The binder covers a largely helical surface of MlaB, a probable phospholipid ABC transporter-binding protein from Budviciaceae. Aliphatic and aromatic side chains make up most of this patch, alongside two loop arginines, a serine and an aspartate. The binder is a 120-residue nanobody, numbered sequentially along its chain rather than by an antibody scheme. Every structure and binding outcome here comes from computation, not experiment.

Target sequence: MATASLSQQSADGVVTLSGDLNRETLMPLWTARHSLMASDVHTLDVAGLERVDSPGLAMLVYLLDESSAKGHSVRLSGMTEKLQSLIALYNLQQIIQPYLLSQADGL

Starting nanobody: QLQLVESGGGLVQAGGSLRLSCTASGFTMLMGWFRQGPGKEREFVASIDLDDGSTYYADSVKGRFTISRDNAKNTLYLQMNSLKSEDTAVYYCAAGYVPLGPEEDDFQYWGKGTRVTVSS

Predicted complex (target, then binder):
């Protein structure tokens, strides 16, 4: 896509995010922040995220924290090198690591 | 998960200055100060967007209060100058994950507050 855009899809307990997740594109996730991670969601798949900035990372942390606070077991899958570098920049490895079960072993 | 601890409140003369501090333990991209005076609703004072550094102030404090952050200490400050009796309140540090602007709903975590009393 030539334009900055974010797409989201929910199916079979997986919420999938693709495209750009940044300050300009995150508002739909923020609007739905209390309902997106429904009780049947077990995976937040981010393999399709091409670009993530600091507000975008903050949005991801929010979604994981919200789901966990509701007592849901949720996994972050598809961690890219770019996203991992951003997590390291903010020293968020310990916050994110509980969501990186066997699927995130590659880095 | 995020914890906020305010300090620096106290008794101060009108016209004087006071500096509030708030230490955050955890990740946040939005921090700010709210206050609640006697018999009043909690109101916005100031906030800072930790992504781009933008600051926002309530009209009643513009030019007198300055919000800032020490990145090395993960500490938020509110420098309050030219204090007035109407500034008497409990001041609350607040934080949110996503830096979307200074609406009260944008702040998910709140400190217990620190009391400021401005005597005439």
């Amino acid at each position: 896509m030539a334009t900055a855009s974010l797409s989201q899809q929910s199916a079979d307990g997986v919420v999938t995010l693709s495209g750009d997740l940044n300050r300009e594109t995150l508002m739909p996730l923020w609007t739905a922040r209390h309902s997106l991670m429904a009780s049947d969601v077990h995976t937040l798949d981010v393999a399709g995220l091409e670009r993530v900035d600091s507000p975008g990372l903050a949005m991801l942390v929010y979604l994981l924290d919200e789901s966990s606070a509701k007592g849901h077991s949720v996994r972050l899958s598809g961690m890219t090198e770019k996203l991992q570098s951003l997590i390291a920049l903010y020293n968020l490895q310990q916050i994110i690591q509980p969501y990186l079960l066997s699927q995130a072993d590659g880095l | 998960q995020l914890q906020l601890v305010e300090s620096g409140g106290g008794l101060v003369q009108a016209g004087g200055s006071l500096r509030l501090s708030c230490t955050a333990s955890g990740f946040t991209m939005l921090m700010g100060w709210f206050r609640q005076g006697p018999g009043k609703e909690r109101e916005f004072v100031a906030s800072i967007d930790l992504d781009d550094g933008s600051t926002y102030y309530a009209d009643s404090v513009k030019g007198r209060f300055t919000i800032s952050r020490d990145n090395a200490k993960n500490t938020l400050y509110l420098q309050m100058n030219s204090l007035k009796s109407e500034d008497t309140a409990v001041y609350y540090c607040a934080a949110g994950y996503v830096p979307l602007g200074p609406e009260e709903d944008d702040f998910q975590y709140w400190g217990k507050g620190t009391r400021v009393t401005v005597s005439s």

At the start, binder F27, M29 and the stretch from Y97 to L100 cover the nonpolar surface. Binder D49 and D51 form salt bridges with target R23, while binder Q1, Y97 and Y109 hydrogen-bond to target D65. Each round mutates the current lead, initially this design.

## Round 1: P99Y

The P99Y variant is predicted to bind the target worse and is set aside. Binder P99 rests on target P55 and makes a backbone hydrogen bond to target R23. The variant cannot be placed reliably, but the proline may hold the loop in a shape that a bulky, less constrained tyrosine does not.

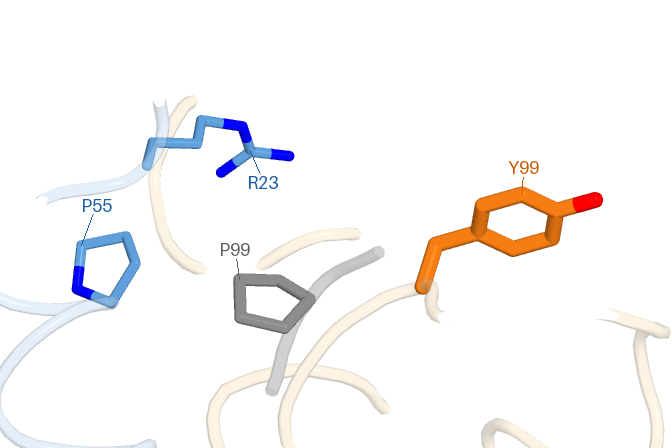
P99Y laid onto the earlier pose, with the old side chain gray, the new one orange, and target R23 and P55 blue. These views use one predicted model apiece and draw its polar contacts as dashes; the description keeps to bonds found in a majority of the models.

## Round 2: M29L and D105E

For predicted binding, M29L with D105E is beneficial, and both carry forward. Leucine keeps the methionine's contact with target A58 and adds S54. Binder D105 only grazes target W30 and R33, whereas the longer glutamate reaches R33 to form a salt bridge. Binder D51 also gains a hydrogen bond to target S54. Either mutation, or both, could account for the gain.

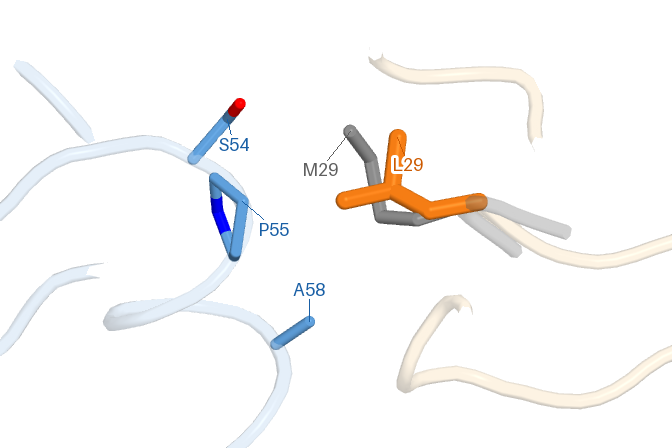
M29L beside target S54, P55 and A58.

## Round 3: V98E and E105Y

The computed effect of V98E with E105Y on binding is strongly unfavorable, so neither is kept. Binder V98 sits among target L26, W30, A58 and M59, a poor setting for a charge, and tyrosine cannot replace the salt bridge from binder E105 to target R33. Both are plausible costs, but they cannot be separated, and the variant's pose is uncertain.

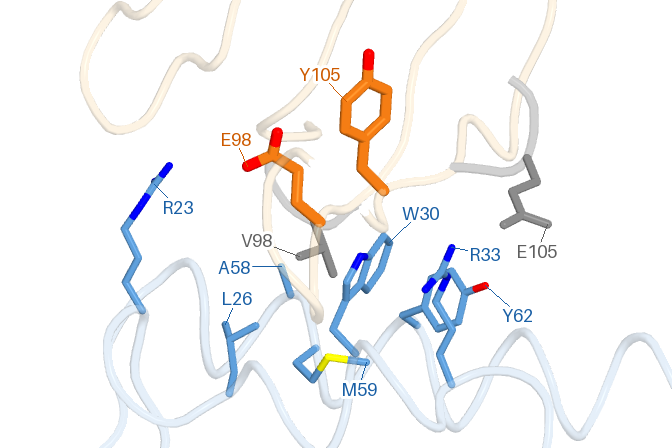
V98E and E105Y laid onto the earlier pose, near target L26, W30, R33, A58 and M59.

## Round 4: F27D

Against F27D, the current lead is expected to remain by far the better binder. Binder F27 lies against target A58, Y90 and L92. No dependable pose emerges with aspartate, which is probably too short and too polar for this patch.

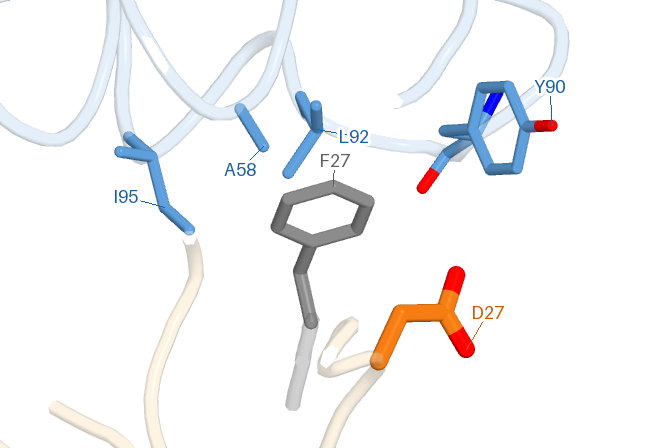
F27D laid onto the earlier pose, with target A58, Y90, L92 and I95.

## Round 5: F27V

The F27V variant's affinity is estimated to be far lower than that of the current lead, which stays. Again there is no trustworthy pose. Valine is nonpolar, so hydrophobicity alone seems insufficient: spanning target A58, Y90 and L92 probably takes a larger side chain.

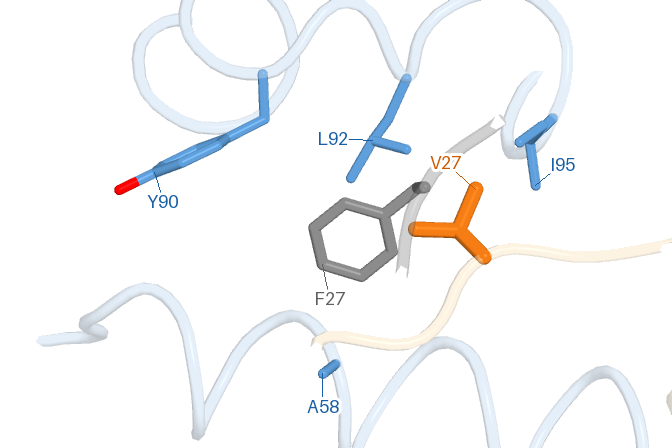
F27V with target A58, Y90, L92 and I95.

## Round 6: D106W

D106W weakens predicted binding and is dropped. Aspartate and tryptophan both contact target W30, so the large ring gains no new partner, while binder D51 loses its packing against target P55. Accommodating the indole may disturb the fit elsewhere.

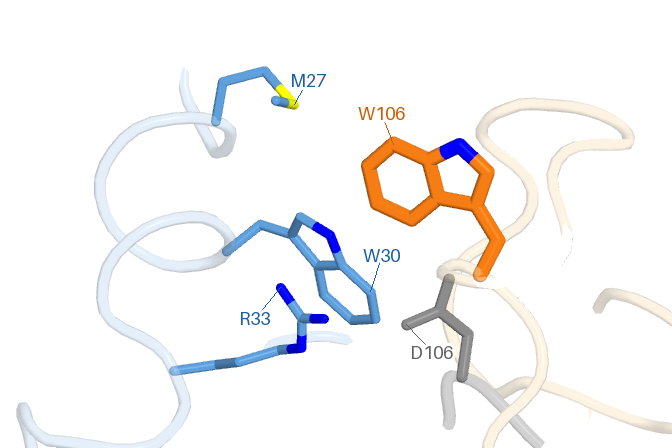
D106W near target M27, W30 and R33.

## Round 7: D52E and V98Y

The variant with D52E and V98Y is predicted to bind far worse and is discarded. In the current lead, binder D52 forms a salt bridge with target R23, and binder V98 fills the pocket lined by target L26, W30, A58 and M59. Glutamate preserves the charge, so crowding by tyrosine is the likelier cause, but the pose is unresolved and neither mutation is tested alone.

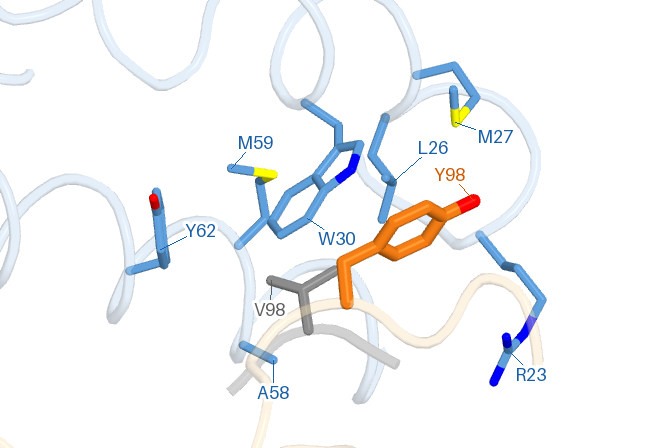
V98Y among target L26, W30, A58, M59 and Y62.

## Round 8: Y97M

For modelled binding, Y97M is beneficial, and it joins the current lead. Tyrosine touches target A58, V61, Y62 and D65, while methionine keeps only V61 and Y62. Binder D51 also loses its hydrogen bond to target S54. These losses do not explain the gain, though a flexible side chain may settle more easily against the helix.

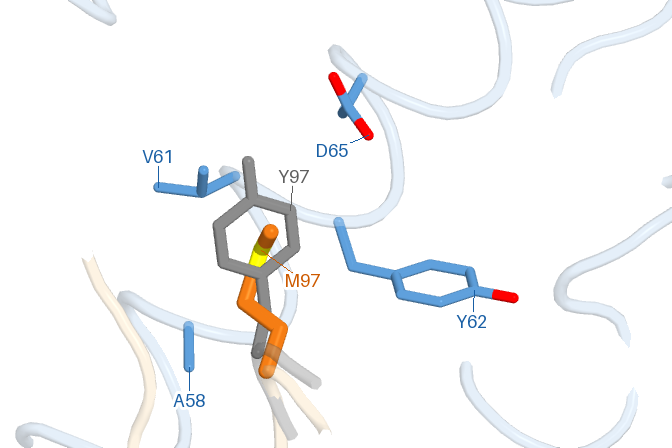
Y97M beside target A58, V61, Y62 and D65.

## Round 9: L100P

The predicted effect of L100P on binding is very unfavorable, and leucine stays. Binder L100 leans on target M27 and W30, and the variant has no reliable placement. Proline has less reach and restricts the backbone, so it may both give up that packing and distort the loop.

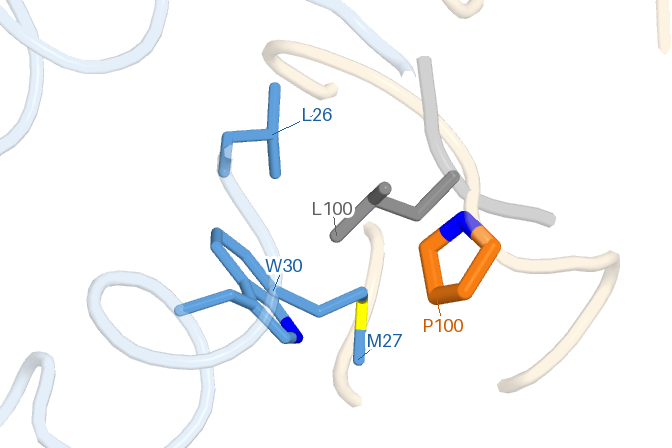
L100P laid onto the earlier pose, with target L26, M27 and W30.

## Round 10: D106Y

With D106Y, the current lead is expected to be outperformed as a binder, so the mutation is kept. Aspartate now only brushes target W30, whereas tyrosine packs against it. An aromatic ring with a polar tip plausibly suits this site, although the earlier tryptophan result suggests that not every ring does.

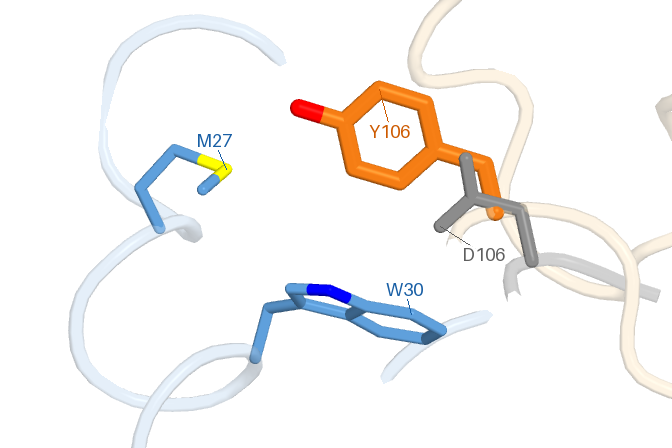
D106Y next to target M27 and W30.

## Round 11: F27I

The F27I variant's computed affinity is lower than that of the current lead, so phenylalanine remains. Isoleucine retains target A58, Y90 and L92 and even adds V61, so the list of contacts does not explain the loss. The penalty is milder than with valine, consistent with a preference for nonpolar bulk, ideally a flat ring.

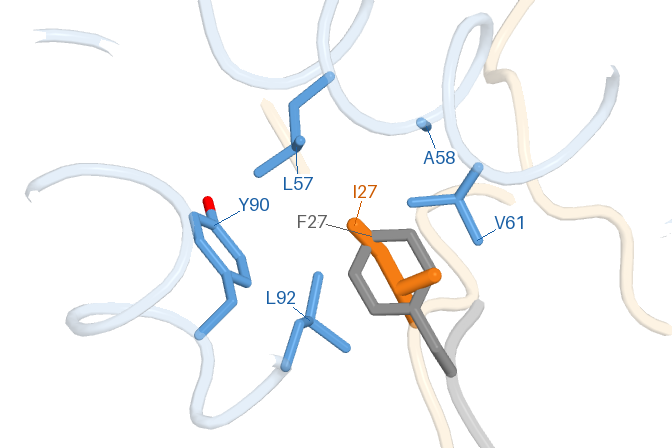
F27I among target L57, A58, V61, Y90 and L92.

## Round 12: L100I

L100I leaves predicted binding about unchanged and is not adopted. Both isomers contact target M27 and W30, suggesting that the exact branching matters little at this size.

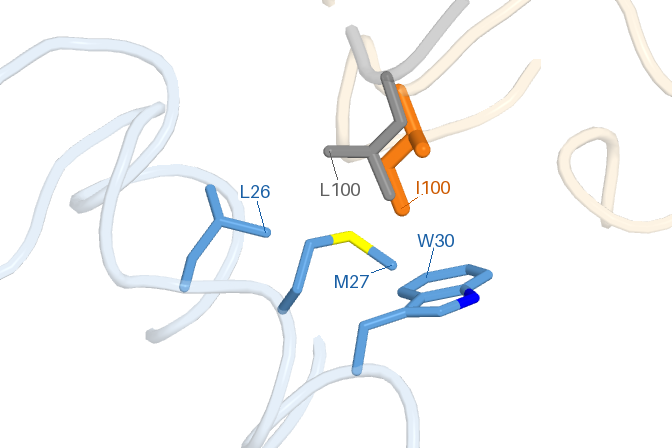
L100I beside target L26, M27 and W30.

## Round 13: L100A

The L100A variant is modelled to bind worse and is set aside. Alanine loses target W30 and scarcely reaches M27, and a new contact between binder M97 and target A58 does not compensate. Taken with isoleucine and proline, this points to a need for leucine-like reach.

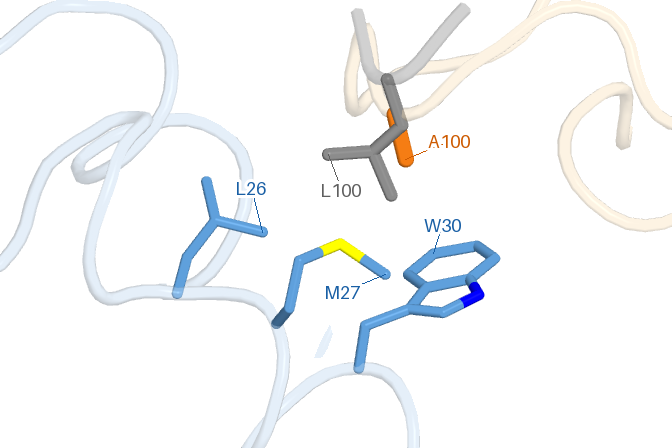
L100A with target L26, M27 and W30.

## Round 14: L29D

For predicted binding, L29D is highly detrimental, and leucine is retained. Aspartate trades packing against target S54 for a hydrogen bond to it, and binder F27 loses contact with target Y90. One hydrogen bond probably cannot repay both that loss and the cost of stripping water from a carboxylate.

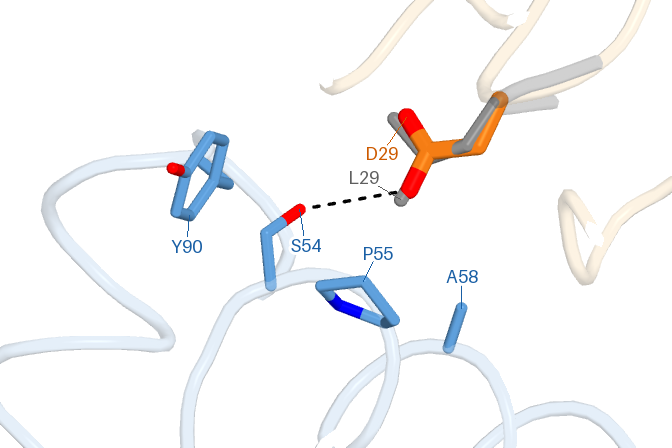
L29D near target S54, P55, A58 and Y90.

## Round 15: Y106W

The computed effect of Y106W on binding is strongly unfavorable, so tyrosine stays. Tryptophan keeps target W30 and adds M27, which leaves the drop unexplained by contacts. It has now ranked below both aspartate and tyrosine here, so the indole may be too bulky.

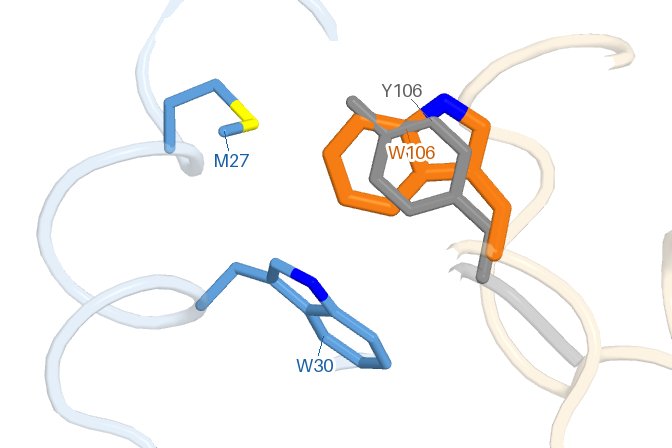
Y106W beside target M27 and W30.

## Round 16: D51I

Set against D51I, the current lead is predicted to be much the better binder and stands. Binder D51 forms a salt bridge with target R23 and rests on target P55. Isoleucine gives up both and touches target S54 and Y90 instead. The new packing seems a poor substitute for the charge pair.

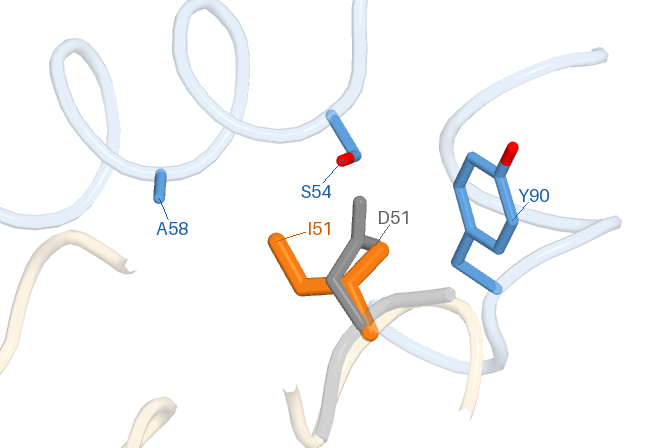
D51I with the old binder laid onto the new pose, near target S54, A58 and Y90.

## Round 17: V98I

The V98I variant's affinity is estimated to be close to that of the current lead, which keeps valine. Isoleucine holds the contacts with target L26, W30, A58 and M59 and extends to Y62. The pocket appears to tolerate one more aliphatic carbon without rewarding it.

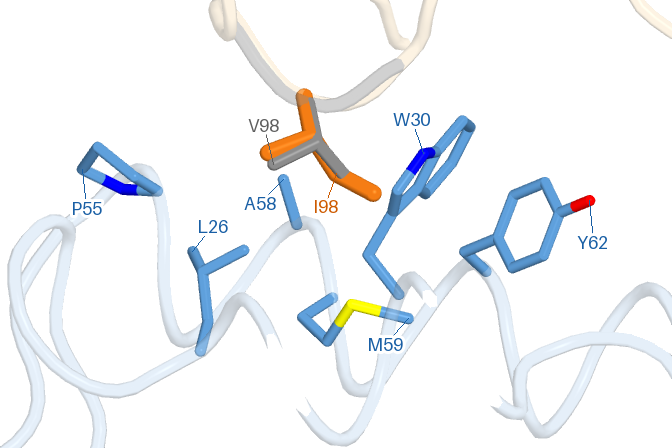
V98I among target L26, W30, A58, M59 and Y62.

## Round 18: Y106L

Y106L is predicted to weaken binding and is dropped. Both side chains lie against target W30, so the difference may be in the quality of that contact, with an aromatic ring meeting the indole better than a branched chain does.

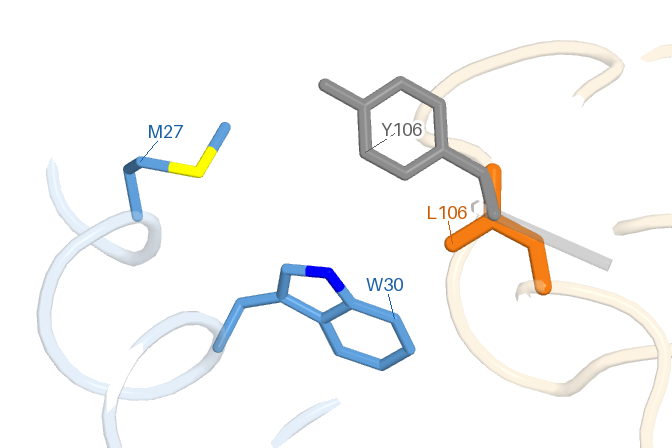
Y106L next to target M27 and W30.

## The best design and what the target favors

The best design of the series carries M29L, Y97M, D105E and D106Y. It is predicted to bind far better than the start, and its interface is modelled with confidence.

Final nanobody: QLQLVESGGGLVQAGGSLRLSCTASGFTLLMGWFRQGPGKEREFVASIDLDDGSTYYADSVKGRFTISRDNAKNTLYLQMNSLKSEDTAVYYCAAGMVPLGPEEEYFQYWGKGTRVTVSS

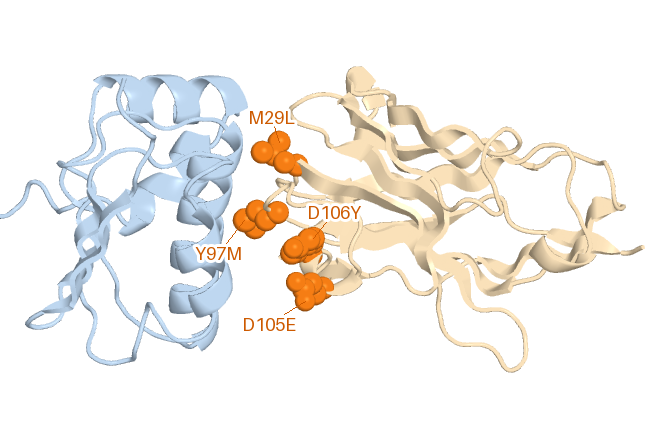
The final complex, with the target pale blue, the binder pale orange, and the side chains from M29L, Y97M, D105E and D106Y as orange spheres.

The predictions favor a closely fitted nonpolar core. Binder position 27 does best with phenylalanine against target A58, Y90 and L92. Binder position 98 takes valine or isoleucine in the pocket of target L26, W30, A58 and M59, and position 100 takes leucine or isoleucine against target M27 and W30. Around these, the favored binder residues are M97 on target V61 and Y62, P99 on target P55, L29 on target S54, and Y106 on target W30.

Negative charge is favored opposite target R23, where binder D49 and D51 form salt bridges. The case for binder E105 is less certain, since it is never tested alone and its bridge to target R33 does not appear in the final interface.

The predictions argue against acidic residues at binder positions 27 and 29, smaller side chains at 27 and 100, tyrosine at 99, proline at 100, tryptophan or leucine at 106, and trading the charge at 51 for a nonpolar group. Charge or a large ring at 98 is probably also best avoided, though that evidence comes only from paired mutations.